Substitutions in a minibinder against a TonB C-terminal domain-containing protein

The target is a TonB C-terminal domain-containing protein from Rhodobacterales, or possibly one domain of it.

Target sequence: MQEQAAGSSRQQAKGDGGADAATTGDTKRTASLKNRWGAAIISRIERQKRPPRGGGEGTVRLHLTVSTQGRLMTVSITRSSGNAKVDQAAVAAVKRARVPRAPKALAPGSYSFTFRTTFTG

Starting binder, 67 residues: MNLEKMSEAYRFIKSEVKKRRAKGMSKEEILEEVISAFRSYVLKEEGEEPTDDFVEWAKDVVRELLA

All structures here are modeled, and the effects on binding are estimates that no experiment has tested.

1. For the R11Q variant, predicted binding to the target improves, and it replaces the starting binder as the best design so far. Arg11, on the binder's first helix, only grazes target Thr118 and Thr120, whereas Gln11 hydrogen bonds to target Glu46. The new bond may help, but so may simply removing a bulky guanidinium group that has no steady partner.

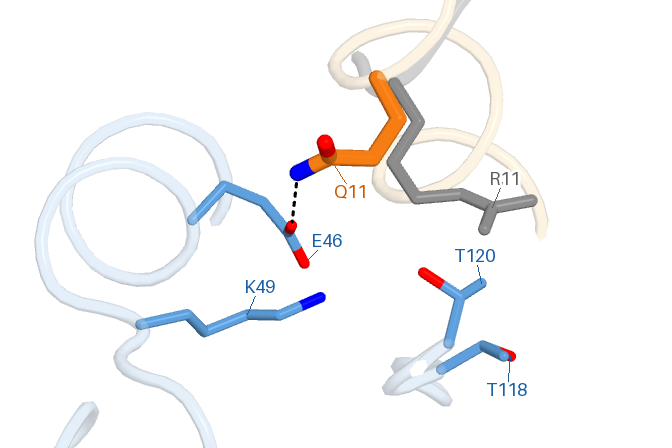
R11Q near target Glu46, Lys49, Thr118 and Thr120, with the old side chain in gray, the new one in orange and target residues in blue. The close-ups each come from a single predicted structure, whose polar contacts are dashed; only those that persist from model to model count as bonds in the text.

2. Taken alone, L43I may well leave binding about as tight as in the best design so far, by the prediction, and it is not kept. Position 43 is on the binder's second helix, and neither leucine nor isoleucine makes a lasting contact with the target. Exchanging hydrophobic isomers here presumably changes little that the target sees.

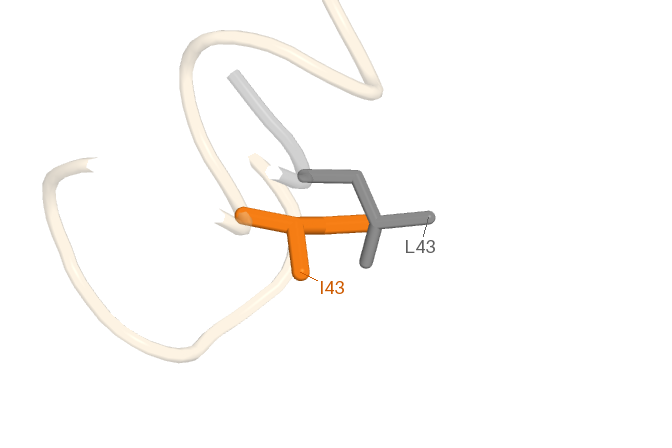
L43I, with no target residue near enough to be drawn.

3. The S7F variant's predicted affinity sinks far below that of the best design so far. Binder Ser7, on the first helix, hydrogen bonds to target Glu46 and Thr117 and sits against the threonine. The phenylalanine variant cannot be placed reliably on the target, so there are no new contacts to read. My inference is that the ring is too large for this spot, besides lacking the hydroxyl.

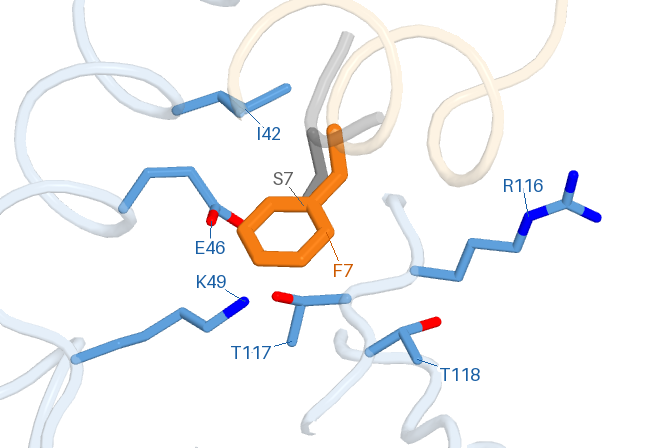
S7F superimposed on the earlier design's pose, near target Ile42, Glu46, Arg116 and Thr117.

4. According to the prediction, the L3E variant binds far worse than the best design so far. Leu3, near the start of the binder's first helix, lies on Gly38, Ala39 and Ile42 of a target helix. With glutamate, no convincing binding mode emerges. That nonpolar patch probably cannot repay the cost of stripping water from a carboxylate.

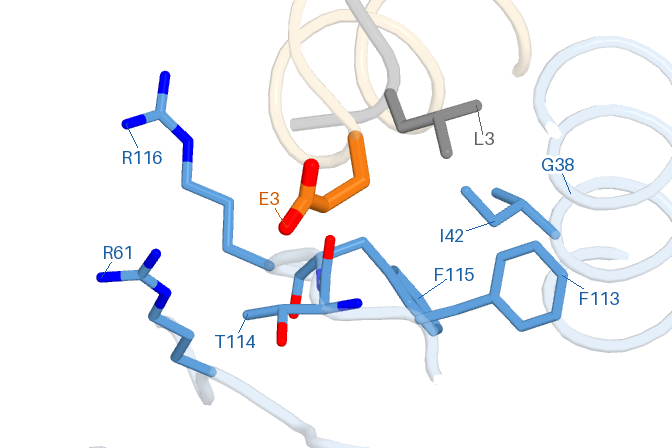
L3E superimposed on the earlier design's pose, near target Gly38, Ile42, Phe113 and Phe115.

5. Following D53L, computed affinity decreases sharply relative to the best design so far. Asp53, on the binder's third helix, both rests against target Arg36 and forms a salt bridge with it. Leucine still touches the arginine but cannot pair with its charge, which is the likely problem. A hydrogen bond from the backbone of binder Glu64 to target Arg47 also disappears.

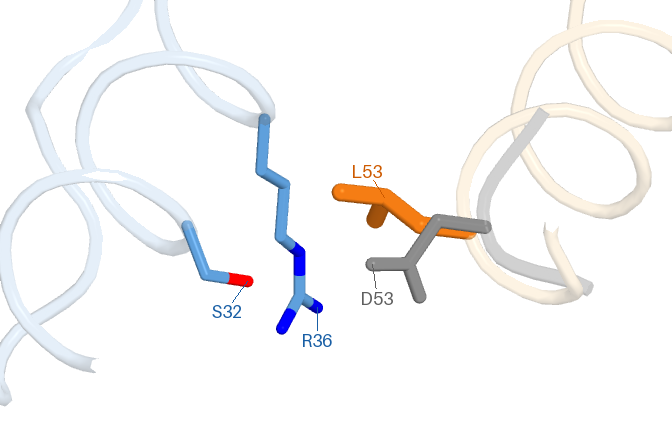
D53L beside target Ser32 and Arg36.

6. For the L3Y variant, modeled binding deteriorates greatly. Like binder Leu3, the tyrosine touches target Gly38 and Ile42, but it gives up Ala39 and reaches the target's strand residues Phe113 and Phe115. Binder Glu4 also comes against target Arg116, and binder Asp53 gains a hydrogen bond to target Ser32. These contacts do not explain the result; perhaps a rigid ring with a polar tip fits poorly between helix and strand.

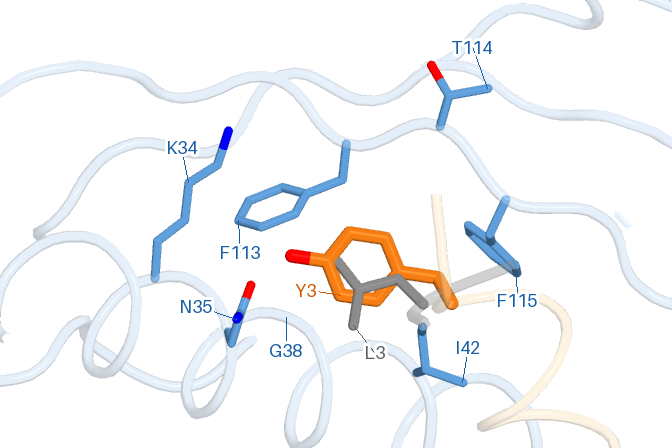
L3Y among target Gly38, Ile42, Phe113 and Phe115.

7. On its own, L3N is expected to make the binder hold less tightly than the best design so far. Of the leucine's target partners, Gly38, Ala39 and Ile42, asparagine keeps only Ile42, and the backbone bond from binder Glu64 to target Arg47 is lost. Asparagine branches much as leucine does, so I suspect its polarity is what this patch tolerates poorly.

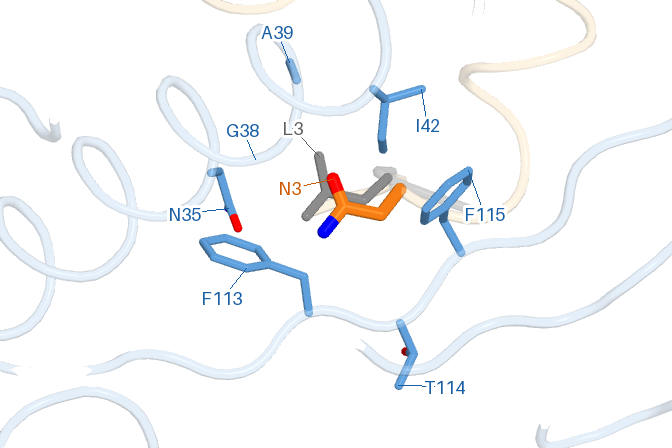
L3N near target Gly38, Ala39, Ile42 and Phe113.

8. The D53Y variant's modeled affinity falls below that of the best design so far. Tyrosine stays against target Arg36 and hydrogen bonds to its backbone, while binder Phe54 now meets target Ala39. The salt bridge is gone, however, as is the backbone bond from binder Glu64 to target Arg47. The added neutral contacts apparently do not make up for the charge pair.

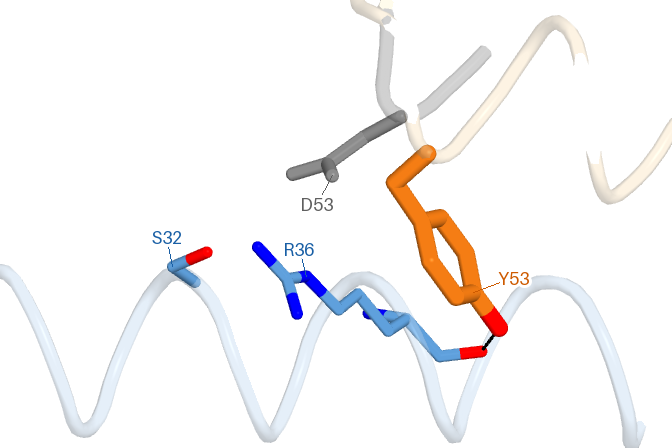
D53Y beside target Ser32 and Arg36.

9. The prediction has the V61T variant binding worse than the best design so far. At this position on the binder's third helix, valine and threonine both just brush target Ser43. Binder Trp57 gains a hydrogen bond to that serine, and binder Glu64 loses its backbone bond to target Arg47. The trade offers no clear explanation, though a hydroxyl in place of a methyl might unsettle the binder's own packing.

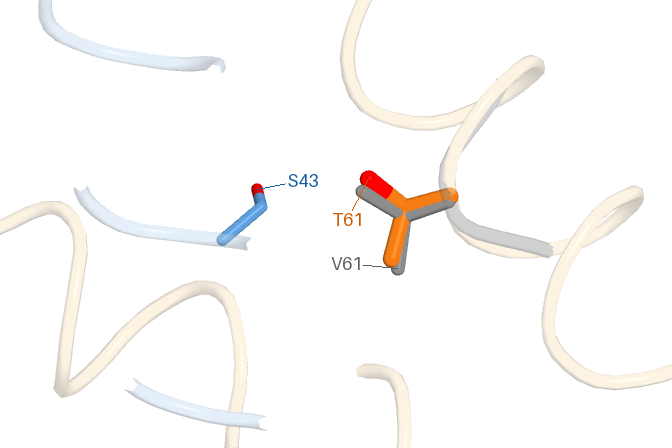
V61T near target Ser43, with the old binder superimposed on the new pose.

10. With E8N, predicted affinity decreases against the best design so far. Glu8, on the binder's first helix, forms a salt bridge with Arg116 on a target strand, whereas the shorter, neutral asparagine only skims target Thr118. Binder Glu4 picks up a bridge to that arginine, but the loss of a negative charge near a basic surface may still be costly.

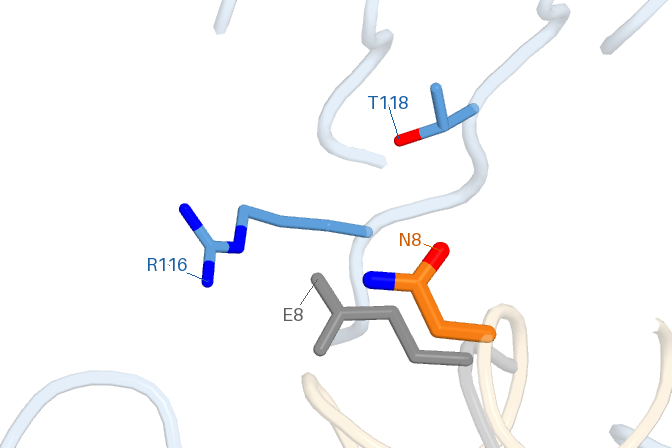
E8N near target Arg116 and Thr118.

11. For the E4K variant, binding is predicted to deteriorate. Glu4, on the binder's first helix, pairs with target Arg61 and lies against target Phe115. Lysine does neither and has only a glancing contact with target Arg116, and binder Glu64 again loses its backbone bond to target Arg47. A positive charge near these arginines plausibly turns attraction into repulsion.

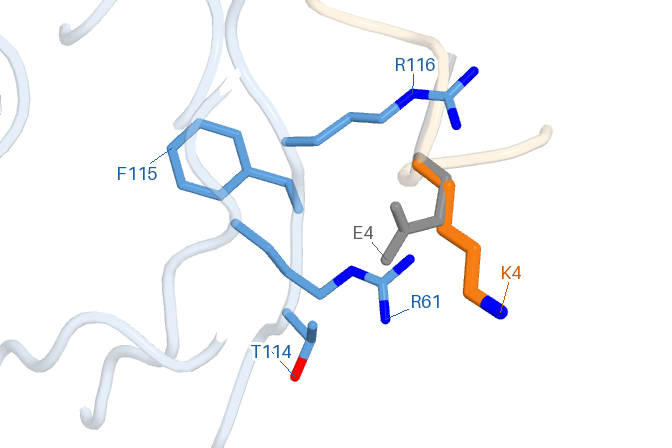
E4K near target Arg61, Thr114, Phe115 and Arg116.

12. Taken alone, M6I is expected to tighten binding, and it joins R11Q in the best design so far. Methionine and isoleucine at this first-helix position both cover target Ala39 and Ile42. Elsewhere, binder Met1 gains contact with target Arg36, and binder Asp53 hydrogen bonds to target Ser32. Since the residue's own partners are unchanged, I can only infer that the compact, less flexible side chain seats the binder better.

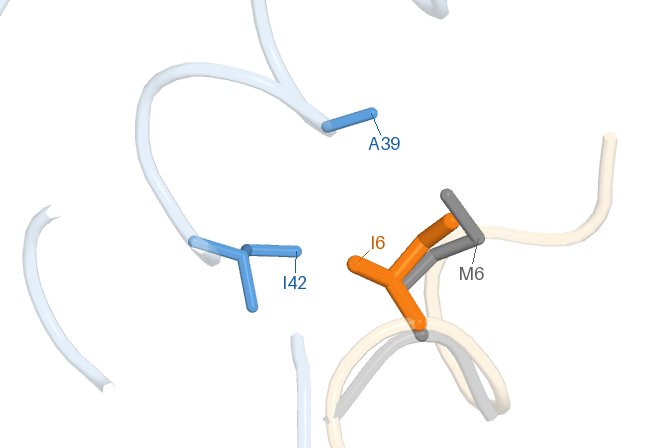
M6I against target Ala39 and Ile42.

13. The Q11K variant's computed affinity stays about level with the best design so far, so binder Gln11 remains. Lysine gives up the hydrogen bond to target Glu46 and scarcely reaches target Thr118 and Thr120. Binder Ser7 loses its packing against target Glu46 and Thr117, and binder Glu8 its bridge to target Arg116. The contacts do not show why this costs so little, but the result suggests that the glutamine's hydrogen bond is dispensable.

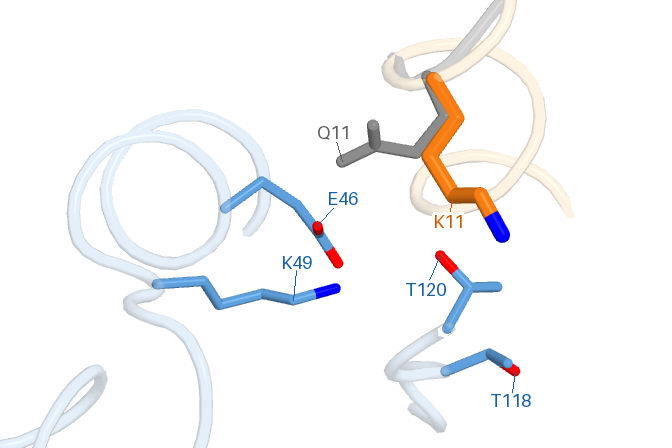
Q11K near target Glu46, Lys49, Thr118 and Thr120.

14. According to the prediction, the Q11Y variant binds far worse than the best design so far. Tyrosine also forfeits the bond to target Glu46 and merely grazes target Thr120. Binder Ser7 loses its hydrogen bond to target Thr117 and its packing against target Glu46, and binder Met1 leaves target Arg36. Since lysine is tolerated, the likelier cause is a bulky ring disturbing how the first helix sits.

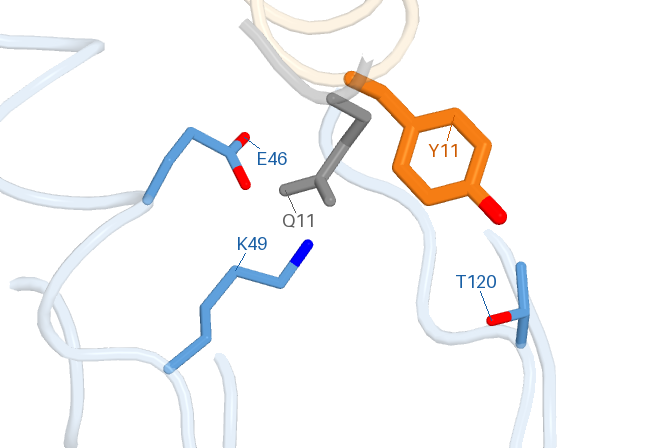
Q11Y near target Glu46, Lys49 and Thr120.

15. Following M1W, modeled affinity decreases from that of the best design so far. Met1, in the binder's N-terminal loop, lies across target Arg36 and Ala39. Tryptophan instead makes a hydrogen bond through its backbone to target Asn35, while binder Glu4 gains contact with target Phe115. The flexible methionine probably follows this helical surface better than a broad indole can.

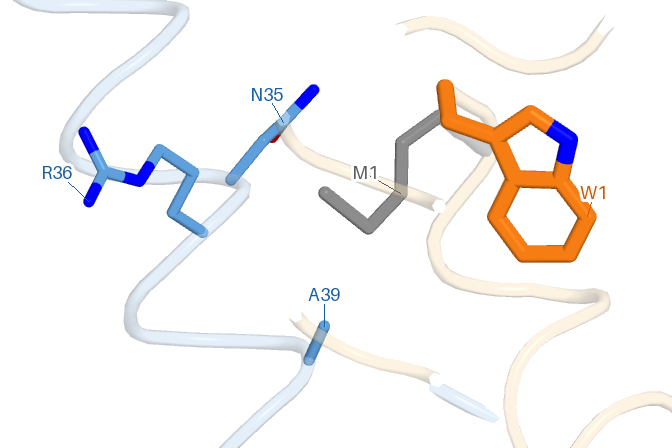
M1W near target Asn35, Arg36 and Ala39.

16. By itself, L3M is predicted to loosen binding relative to the best design so far. In that design, binder Leu3 touches target Asn35, Gly38, Ala39, Ile42 and Phe113, of which methionine keeps only Asn35 and Gly38. Binder Met1 also shifts from target Arg36 to Asn35. Being hydrophobic seems insufficient here, and leucine's branched shape probably matters too.

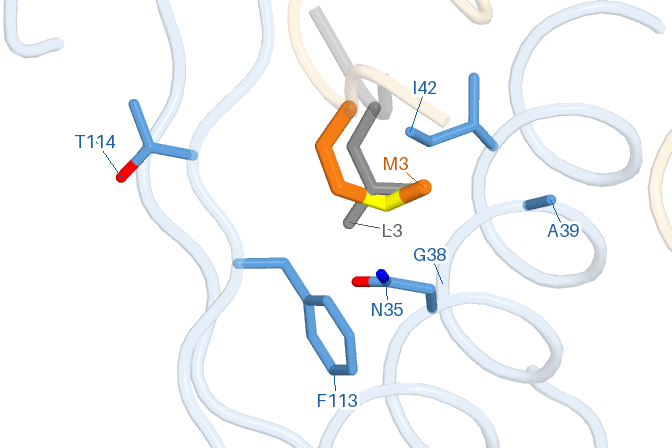
L3M among target Asn35, Gly38, Ala39, Ile42 and Phe113.

17. The D53F variant's predicted affinity drops below that of the best design so far. Phenylalanine leans on target Arg36 and Ala39, but lacks the aspartate's salt bridge to Arg36 and hydrogen bond to target Ser32. Binder Met1 also loses contact with that arginine. Together with the leucine and tyrosine variants, this points to the carboxylate as the useful feature at binder position 53.

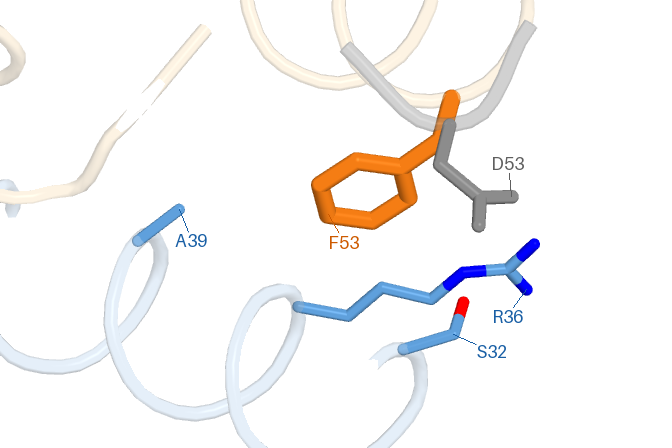
D53F near target Ser32, Arg36 and Ala39.

18. In the prediction, the E4D variant binds better than the best design so far, and the substitution is kept. Binder Glu4 at this stage bridges to target Arg61 and Arg116, whereas Asp4 pairs with Arg61 alone, and binder Ser7 loses its packing against target Glu46. These losses do not explain a gain. Possibly the shorter side chain keeps the useful charge while giving up less freedom on binding.

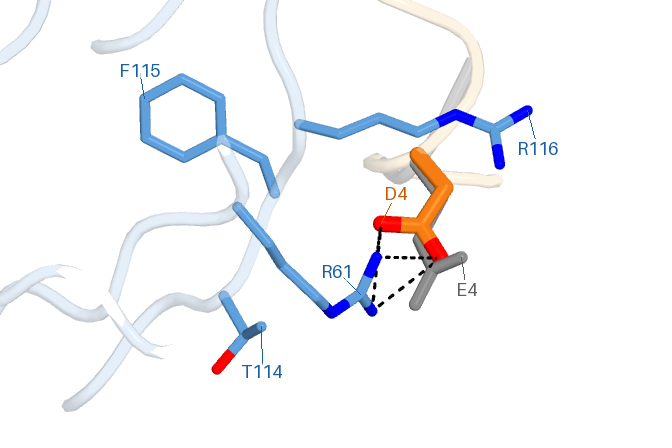
E4D near target Arg61, Thr114, Phe115 and Arg116.

The best design overall is R11Q+M6I+E4D. It is predicted to bind far better than the starting binder, and its interface is modeled with confidence.

Final sequence: MNLDKISEAYQFIKSEVKKRRAKGMSKEEILEEVISAFRSYVLKEEGEEPTDDFVEWAKDVVRELLA

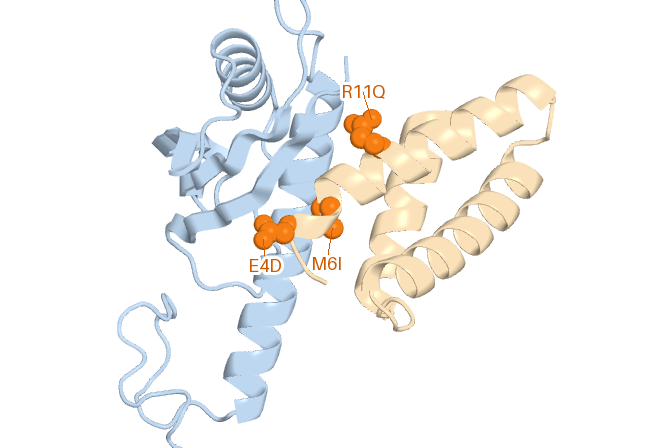
The whole final complex, with the target in pale blue, the binder in pale orange and the side chains changed by R11Q+M6I+E4D as orange spheres.

The predictions favor a binder that covers the target's Gly38, Ala39 and Ile42 patch with branched aliphatic side chains: leucine at binder position 3 and isoleucine at 6, with a flexible Met1 alongside. Around this patch they favor acids facing arginines, with binder Asp4, Glu8 and Asp53 meeting target Arg61, Arg116 and Arg36 respectively. The binder's small Ser7 suits target Glu46 and Thr117, and binder position 11 accepts glutamine or lysine.

Binder Tyr10, Trp57 and Glu64 also belong to the final interface, the tyrosine against target Ser43 and Glu46, the tryptophan on target Ala39 and Ser43, and the glutamate paired with target Arg47. None is varied here, so their preferences remain open, as does the cost of having binder Lys5 near the like charge of target Arg116.

On the binder, the predictions argue against the aromatic rings tried at positions 1, 3, 7, 11 and 53, against polar residues or methionine at 3, against threonine at 61, and against giving up the negative charge at 4, 8 or 53.